# Design review: a minibinder against a YfiR family protein

The target is a YfiR family protein from Desulfobacter hydrogenophilus.

Target sequence: MAVLIYLYNFSKFIRWPAKAFNNEDELFVIGVVGKDAFLEISAVLESGKIGTHDISVRYYSKIDEIKGCHLLYIHQKTPDFWQPLIRKLKNSGTVMVGEASTFARQGGMIQFMTIKNKLRFIINFKAVKAAGFDLDSRLLSLALELIK

Starting binder sequence: SSSSEKIIKILFKNLKVLHRDIKKLKNAIKELRKSGGGDSNEKVISFLEKVIEILREPIDINFFLLFIIEINSDN

Predicted complex (target, then binder):
Amino acid sequence: MAVLIYLYNFSKFIRWPAKAFNNEDELFVIGVVGKDAFLEISAVLESGKIGTHDISVRYYSKIDEIKGCHLLYIHQKTPDFWQPLIRKLKNSGTVMVGEASTFARQGGMIQFMTIKNKLRFIINFKAVKAAGFDLDSRLLSLALELIK
Amino acid sequence: SSSSEKIIKILFKNLKVLHRDIKKLKNAIKELRKSGGGDSNEKVISFLEKVIEILREPIDINFFLLFIIEINSDN
Repeated sequence: MAVLIYLYNFSKFIRWPAKAFNNEDELFVIGVVGKDAFLEISAVLESGKIGTHDISVRYYSKIDEIKGCHLLYIHQKTPDFWQPLIRKLKNSGTVMVGEASTFARQGGMIQFMTIKNKLRFIINFKAVKAAGFDLDSRLLSLALELIK
Repeated sequence: SSSSEKIIKILFKNLKVLHRDIKKLKNAIKELRKSGGGDSNEKVISFLEKVIEILREPIDINFFLLFIIEINSDN
């Protein structure tokens, strides 16, 4: 539930570089690895739009399937899975969001964490800037922590 | 709290309704394009496209309100 809310707002408040898209009609792809119960509400994300780009939600089971993804949620905590994925997508124009406790510190861009049973997020600002993304101040102000 | 839970349910219900309305409007546009009505259909299609864009603003508002509630809600 909270994950979908955060993913939508991340897509709205991240400033996507022009090179992230080949044309005006290209879809904005929100990718999900490690399928969970996003249920009926995930289809609602596809009523949204980023600039001229309609949102599309895609589910992936394997690293090799991930192509043309703009925002990727990695619901897999195993380092042997997500560490190679970070390296593969590092300069691909993909913003990565993970749940593993070391995800952000090991070069992931946005990491979820639970504080008093509430989902919060931290941002590795260095990794985001190195990848060429810019973040709206509203998103930065809501992060629990910025890793610089 | 039960008040925050009620507001969250309302906001998600709004999103579901908006999604269904946008989907219906997109389907109506597809049907009008298939019918081959020419210029008269283009005015209706243009109007429906404008309505869809108006409906995206409440989607953004509902997602943002949910975002703020999730961040600021107490245990």

Every structure and outcome here is a computed prediction, untested by experiment.

## The target's S47–K49 segment and the binder's C-terminal end

The K26R+R56Q+E70L variant's affinity for the target is estimated to be higher than that of the starting design. On binder helix 2, R56 forms a salt bridge with target D54 but lies near the like charge of target K49. Q56 removes that repulsion and hydrogen-bonds to the target backbone at K49 as well as S47. From helix 1, R26 takes over the salt bridge and bonds to the backbone of target E46, while L70 extends its predecessor's packing on target I5 and Y6 to A2. Any of these changes may contribute, and the variant becomes the running best.

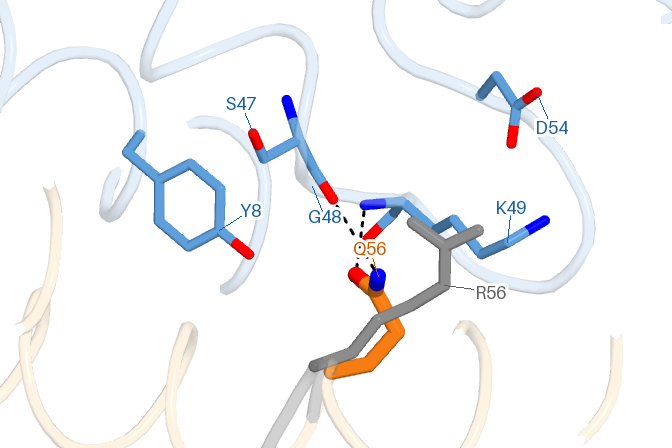
R56Q beside target S47, G48, K49 and D54, with the old side chain gray, the new one orange and target residues blue. In every panel, a dashed line is a polar contact in that particular model; the text goes by what most predictions agree on, which may be fewer bonds.

Q56Y+S73Y+D74L is predicted to be strongly unfavorable for binding. In the running best, binder Q56 bonds to the target backbone, and the tail residues S73 and D74 engage target K118 through a backbone hydrogen bond and a salt bridge, respectively. The variant cannot be placed reliably on the target, so its contacts offer no explanation. It is dropped.

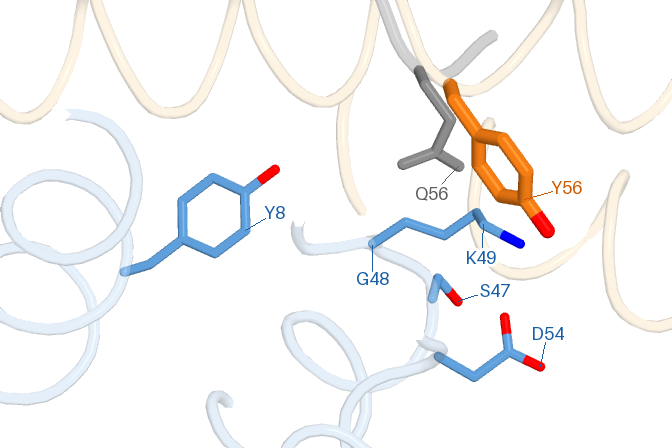
Q56Y with target Y8, S47, G48, K49 and D54.

## The middle of binder helix 2

Due to D60Q+F63T+F67Y, the modelled interaction is severely undermined. Before the change, binder D60 hydrogen-bonds to target Y8 and pairs with target K12. Binder F63 rests against target I5, Y8, V44 and L45, and binder F67 sits among target Y6, N9, F121, L139 and L142. No dependable bound structure emerges afterward. The lost charge, the smaller side chain at 63 and a hydroxyl in largely nonpolar surroundings are all possible causes, and none of the substitutions is kept.

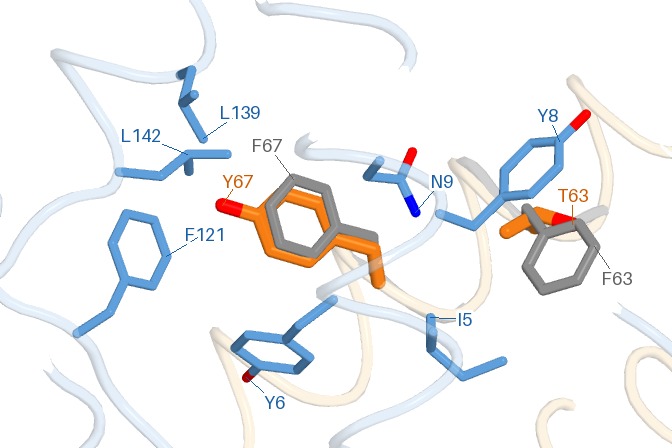
F67Y and F63T laid onto the earlier design's pose, with target I5, Y6, Y8, N9, F121 and L142.

When introduced into this binder, D60E+F67T is predicted to impair binding greatly. Again the binding arrangement is uncertain, and the variant is discarded. Glutamate preserves the charge facing target K12 but lengthens the side chain, while threonine gives up most of the bulk of binder F67. Lost packing is a plausible cause, though altered geometry at 60 cannot be excluded.

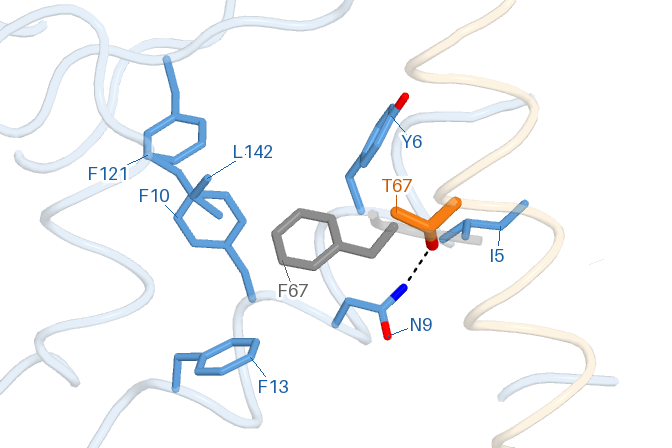
F67T among target Y6, N9, F10, F121 and L142.

The K16R+F64Y variant's affinity is estimated to exceed that of the running best. Binder Y64 leans on target F13 just as the phenylalanine does, and position 16, on helix 1, makes no persistent contact as either lysine or arginine. The contacts do not explain the gain. Both substitutions are carried forward.

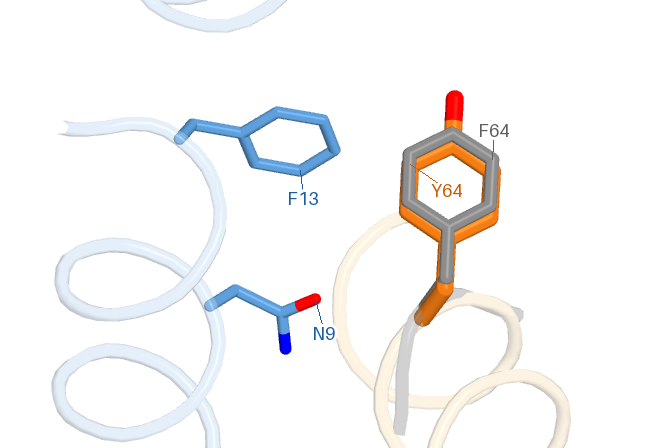
F64Y next to target N9 and F13.

L32T+F63L+N75D is predicted to be about neutral for binding. Binder L63 keeps the packing against target Y8 and L45 and the backbone hydrogen bond to target N9, but no longer reaches target I5 or V44. Binder position 32 has no stable contact either way, and N75D loses only a glancing touch on target N117. An aromatic ring thus appears optional at 63. The running best stands.

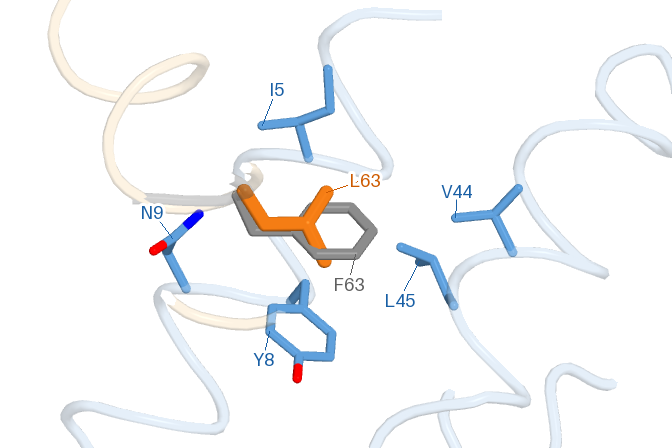
F63L with target I5, Y8, N9, V44 and L45.

With I59W+Y64S+N75H, the computed interaction is weakened. Binder I59 contacts target S47, whereas W59 also spreads over target Y8, L45 and G48 and bonds to the backbone of target V44. Binder S64 exchanges packing on target F13 for a hydrogen bond to target K12, and H75 finds no lasting partner. Binder F67 also parts from target F121. The lost aromatic packing may outweigh the additions, or tryptophan may fit awkwardly despite its reach. The variant is set aside.

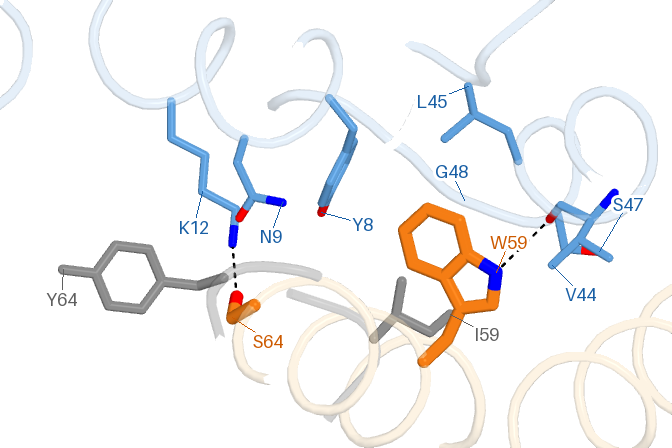
I59W and Y64S with target Y8, K12, V44, L45, S47 and G48.

Introducing K9R+F63L has no appreciable effect on predicted binding. Position 9, on binder helix 1, makes no consistent contact before or after. L63 again retains target Y8, N9 and L45 while releasing I5 and V44, which supports the inference that leucine is sufficient here. Neither substitution is adopted from this variant.

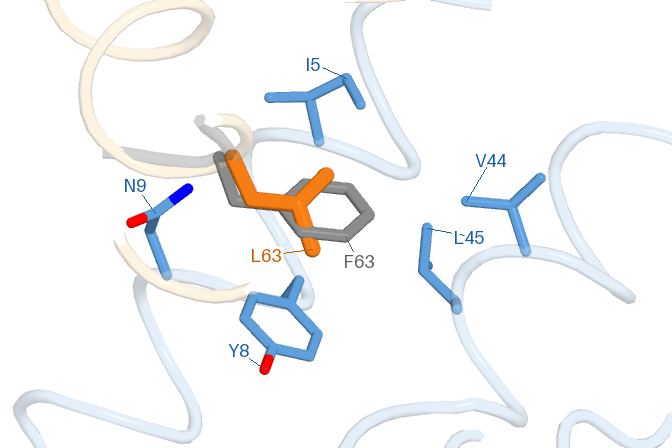
F63L among target I5, Y8, N9, V44 and L45.

The I59L+F63L variant's affinity is estimated to be higher than that of the running best. Binder L59 touches target S47 as isoleucine does, and L63 repeats its earlier contacts. Elsewhere, binder R26 gains packing and a hydrogen bond to the backbone at target S47, and the backbone of binder I71 bonds to target Y6. Since the earlier F63L variants are about neutral, I59L or the pairing of the leucines may improve how the helix sits, although I59L is not tested alone. Both join the running best.

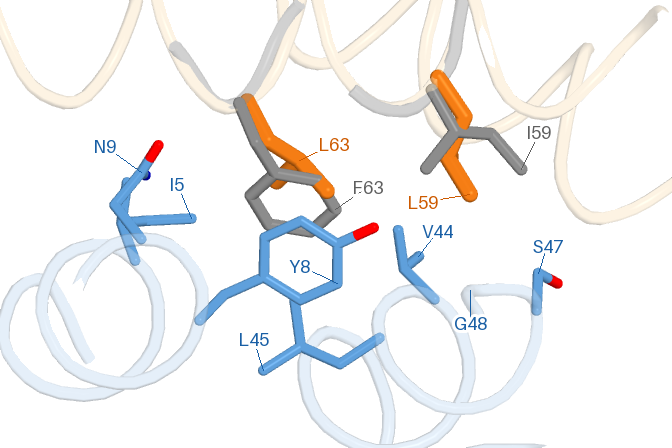
F63L and I59L beside target Y8, N9, L45 and S47.

## The Y6 and L142 patch and the K49 loop of the target

For K43A+F67M+N75D, the prediction is essentially no effect on binding. Binder F67 now contacts target Y6, N9, F10, F121 and L142, of which methionine retains only Y6 and N9. Binder F12 and L63 regain target I5, which may compensate. Binder position 43 has no stable contact in either form. D75 gives up the asparagine's hydrogen bonds and packing with target N117, suggesting that this tail attachment is dispensable. The running best is unchanged.

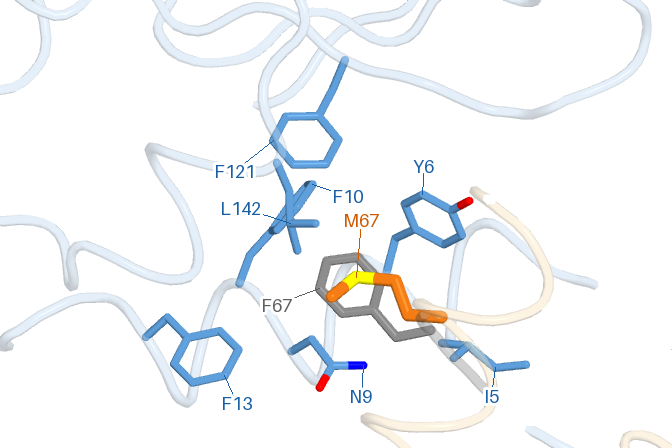
F67M with target Y6, N9, F10, F121 and L142.

Due to L15V+Q56A, the predicted interaction is undermined. On binder helix 1, V15 still meets target V44, as leucine does. A56, however, loses the glutamine's hydrogen bonds to the target backbone at S47 and K49, along with its packing on target G48 and K49. Alanine has no side-chain amide to offer that backbone, which is a likely explanation, though L15V could contribute. Both are left behind.

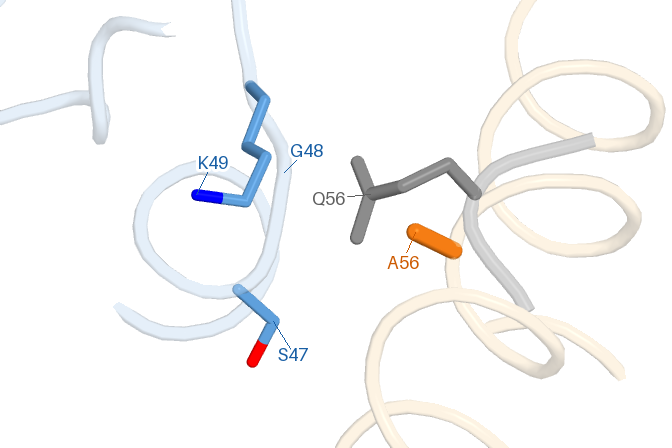
Q56A beside target S47, G48 and K49.

When introduced into the running best, Y64F+F67A is expected to impair binding severely. Of the patch that binder F67 covers, alanine reaches only target Y6, and neighboring binder I68 loses target L142. Binder F64 leaves target F13 and merely grazes target N9. Earlier designs accommodate phenylalanine at 64, so an underfilled site at 67 seems the larger problem, but the substitutions are not separated. The running best keeps Y64 and F67.

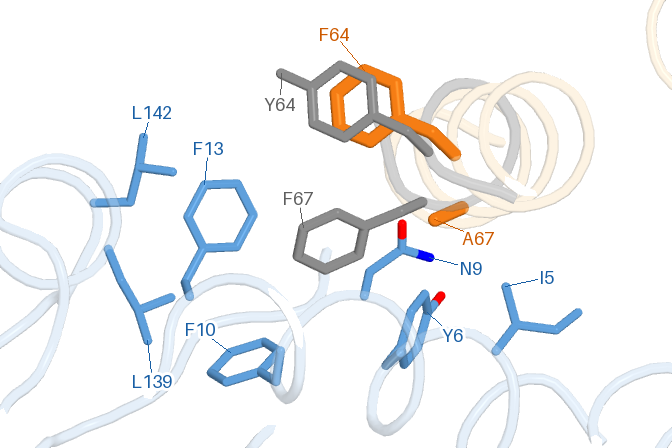
F67A and Y64F with target Y6, N9, F10, F13 and L142.

## The periphery: the starts of the binder helices

The S2E+D39P variant's affinity is estimated to be close to that of the running best. These positions lie near the beginnings of binder helices 1 and 2, and neither engages the target steadily before or after. Proline is often tolerated in a helix's first turn, which may explain its lack of effect here. Neither substitution is retained.

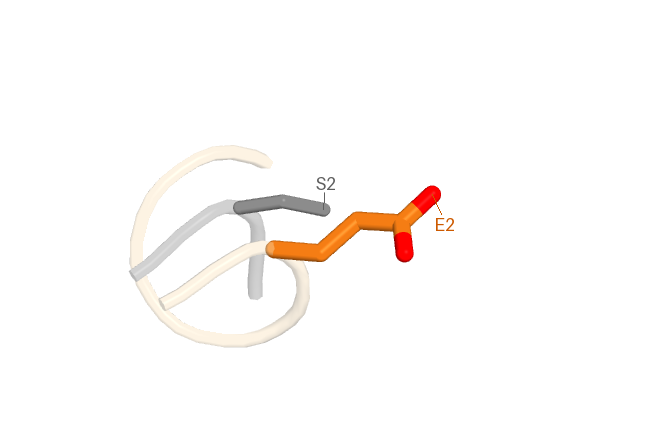
S2E on the binder, with no target residue near enough to be drawn.

## The last turns of binder helix 2

F67H+I71Q is computed to be unfavorable for binding. Binder H67 stays against target Y6 and N9 and adds a hydrogen bond to N9, but loses target F10, F121 and L142. Binder Q71 keeps packing on target Y6 while trading target R120 and L142 for K118 and L119, with a hydrogen bond to the L119 backbone. The new polar bonds apparently do not repay the lost hydrophobic packing, and the variant is dropped.

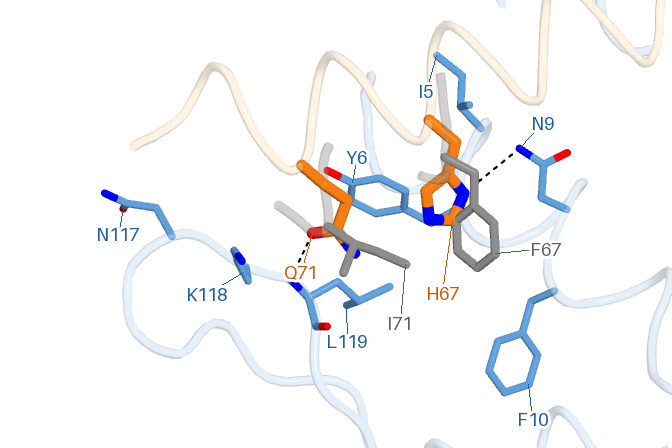
F67H and I71Q with target Y6, N9, F10, K118 and L119.

With I71P+N75R, the modelled interaction is weakened. Binder P71 loses the isoleucine's contacts with target Y6, R120 and L142 and only brushes target A2 and N117. Binder R75 lacks the asparagine's hold on target N117. Although binder N72 picks up target T114, binder F67, I68 and L70 each lose some packing. Proline may distort the end of the helix, but its effect is not isolated. The running best stands.

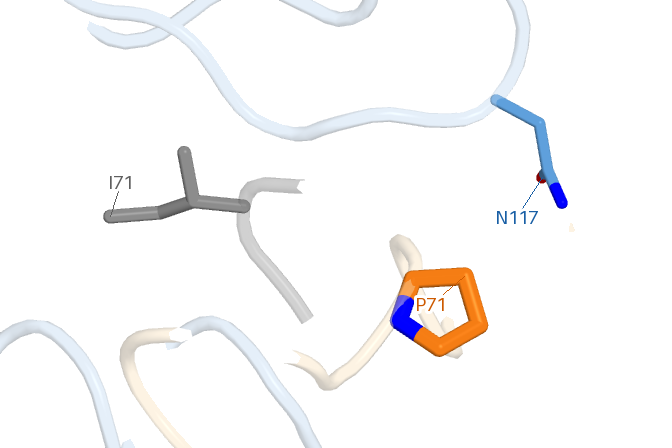
I71P near target N117, with the old binder laid onto the new pose.

Introducing S35Q+F67M leaves predicted binding about the same, and neither substitution is kept. Position 35, on binder helix 1, has no regular target partner as either residue. Binder M67 again holds only target Y6 and N9, while binder F12 and L63 pick up target I5. Together, the methionine variants suggest that a long nonpolar side chain can stand in for the ring.

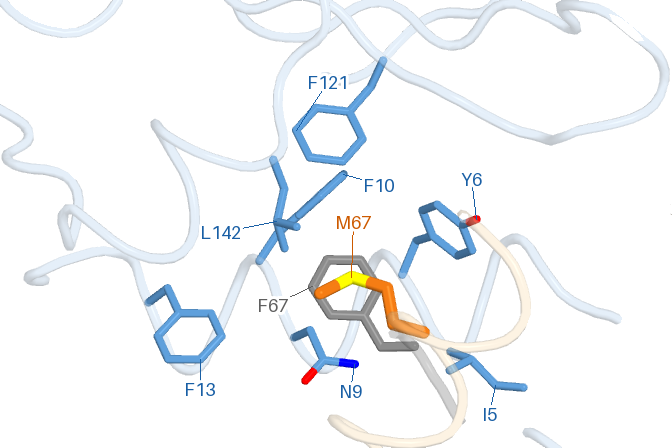
F67M among target I5, Y6, N9, F10, F121 and L142.

## The interface as a whole

The overall best design is the I59L+F63L variant, which carries K16R+K26R+R56Q+I59L+F63L+F64Y+E70L relative to the start. It is predicted to bind far better than the starting design, and its interface is modelled with confidence.

Final binder sequence: SSSSEKIIKILFKNLRVLHRDIKKLRNAIKELRKSGGGDSNEKVISFLEKVIEILQEPLDINLYLLFIILINSDN

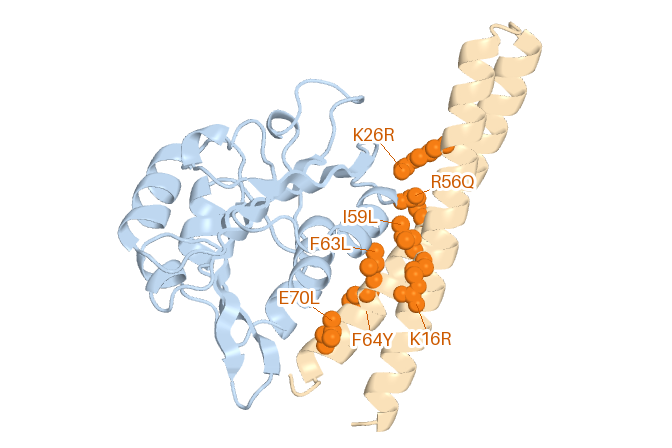
The final complex, with the target pale blue, the binder pale orange and side chains that differ from the start as orange spheres.

The predictions favor a nonpolar face along binder helix 2. Position 67 suits a large hydrophobic residue, either phenylalanine reaching target Y6, F10, F121 and L142, or methionine with fewer contacts. Position 63 accepts leucine or phenylalanine against target Y8 and L45. The favored combination also places binder L59 on target S47, Y64 on target F13, L70 on target A2, I5 and Y6, and I71 on target Y6 and L142.

Around that face, the predictions favor matched polar groups: a neutral amide at binder 56 for the target's S47–K49 backbone, arginine at 26 for target D54, and aspartate at 60 for target Y8 and K12. Binder R16 also pairs with target E40 in the final model, whereas the tail's contact with target N117 appears optional.

The predictions disfavor variants with small or more polar residues at binder 67, glutamine or proline at 71, alanine or tyrosine at 56, or tryptophan at 59 together with serine at 64. Because substitutions are always tested in groups, each positional preference is an inference. Across these variants, exchanging hydrophobic packing for a new hydrogen bond goes with weaker predicted binding.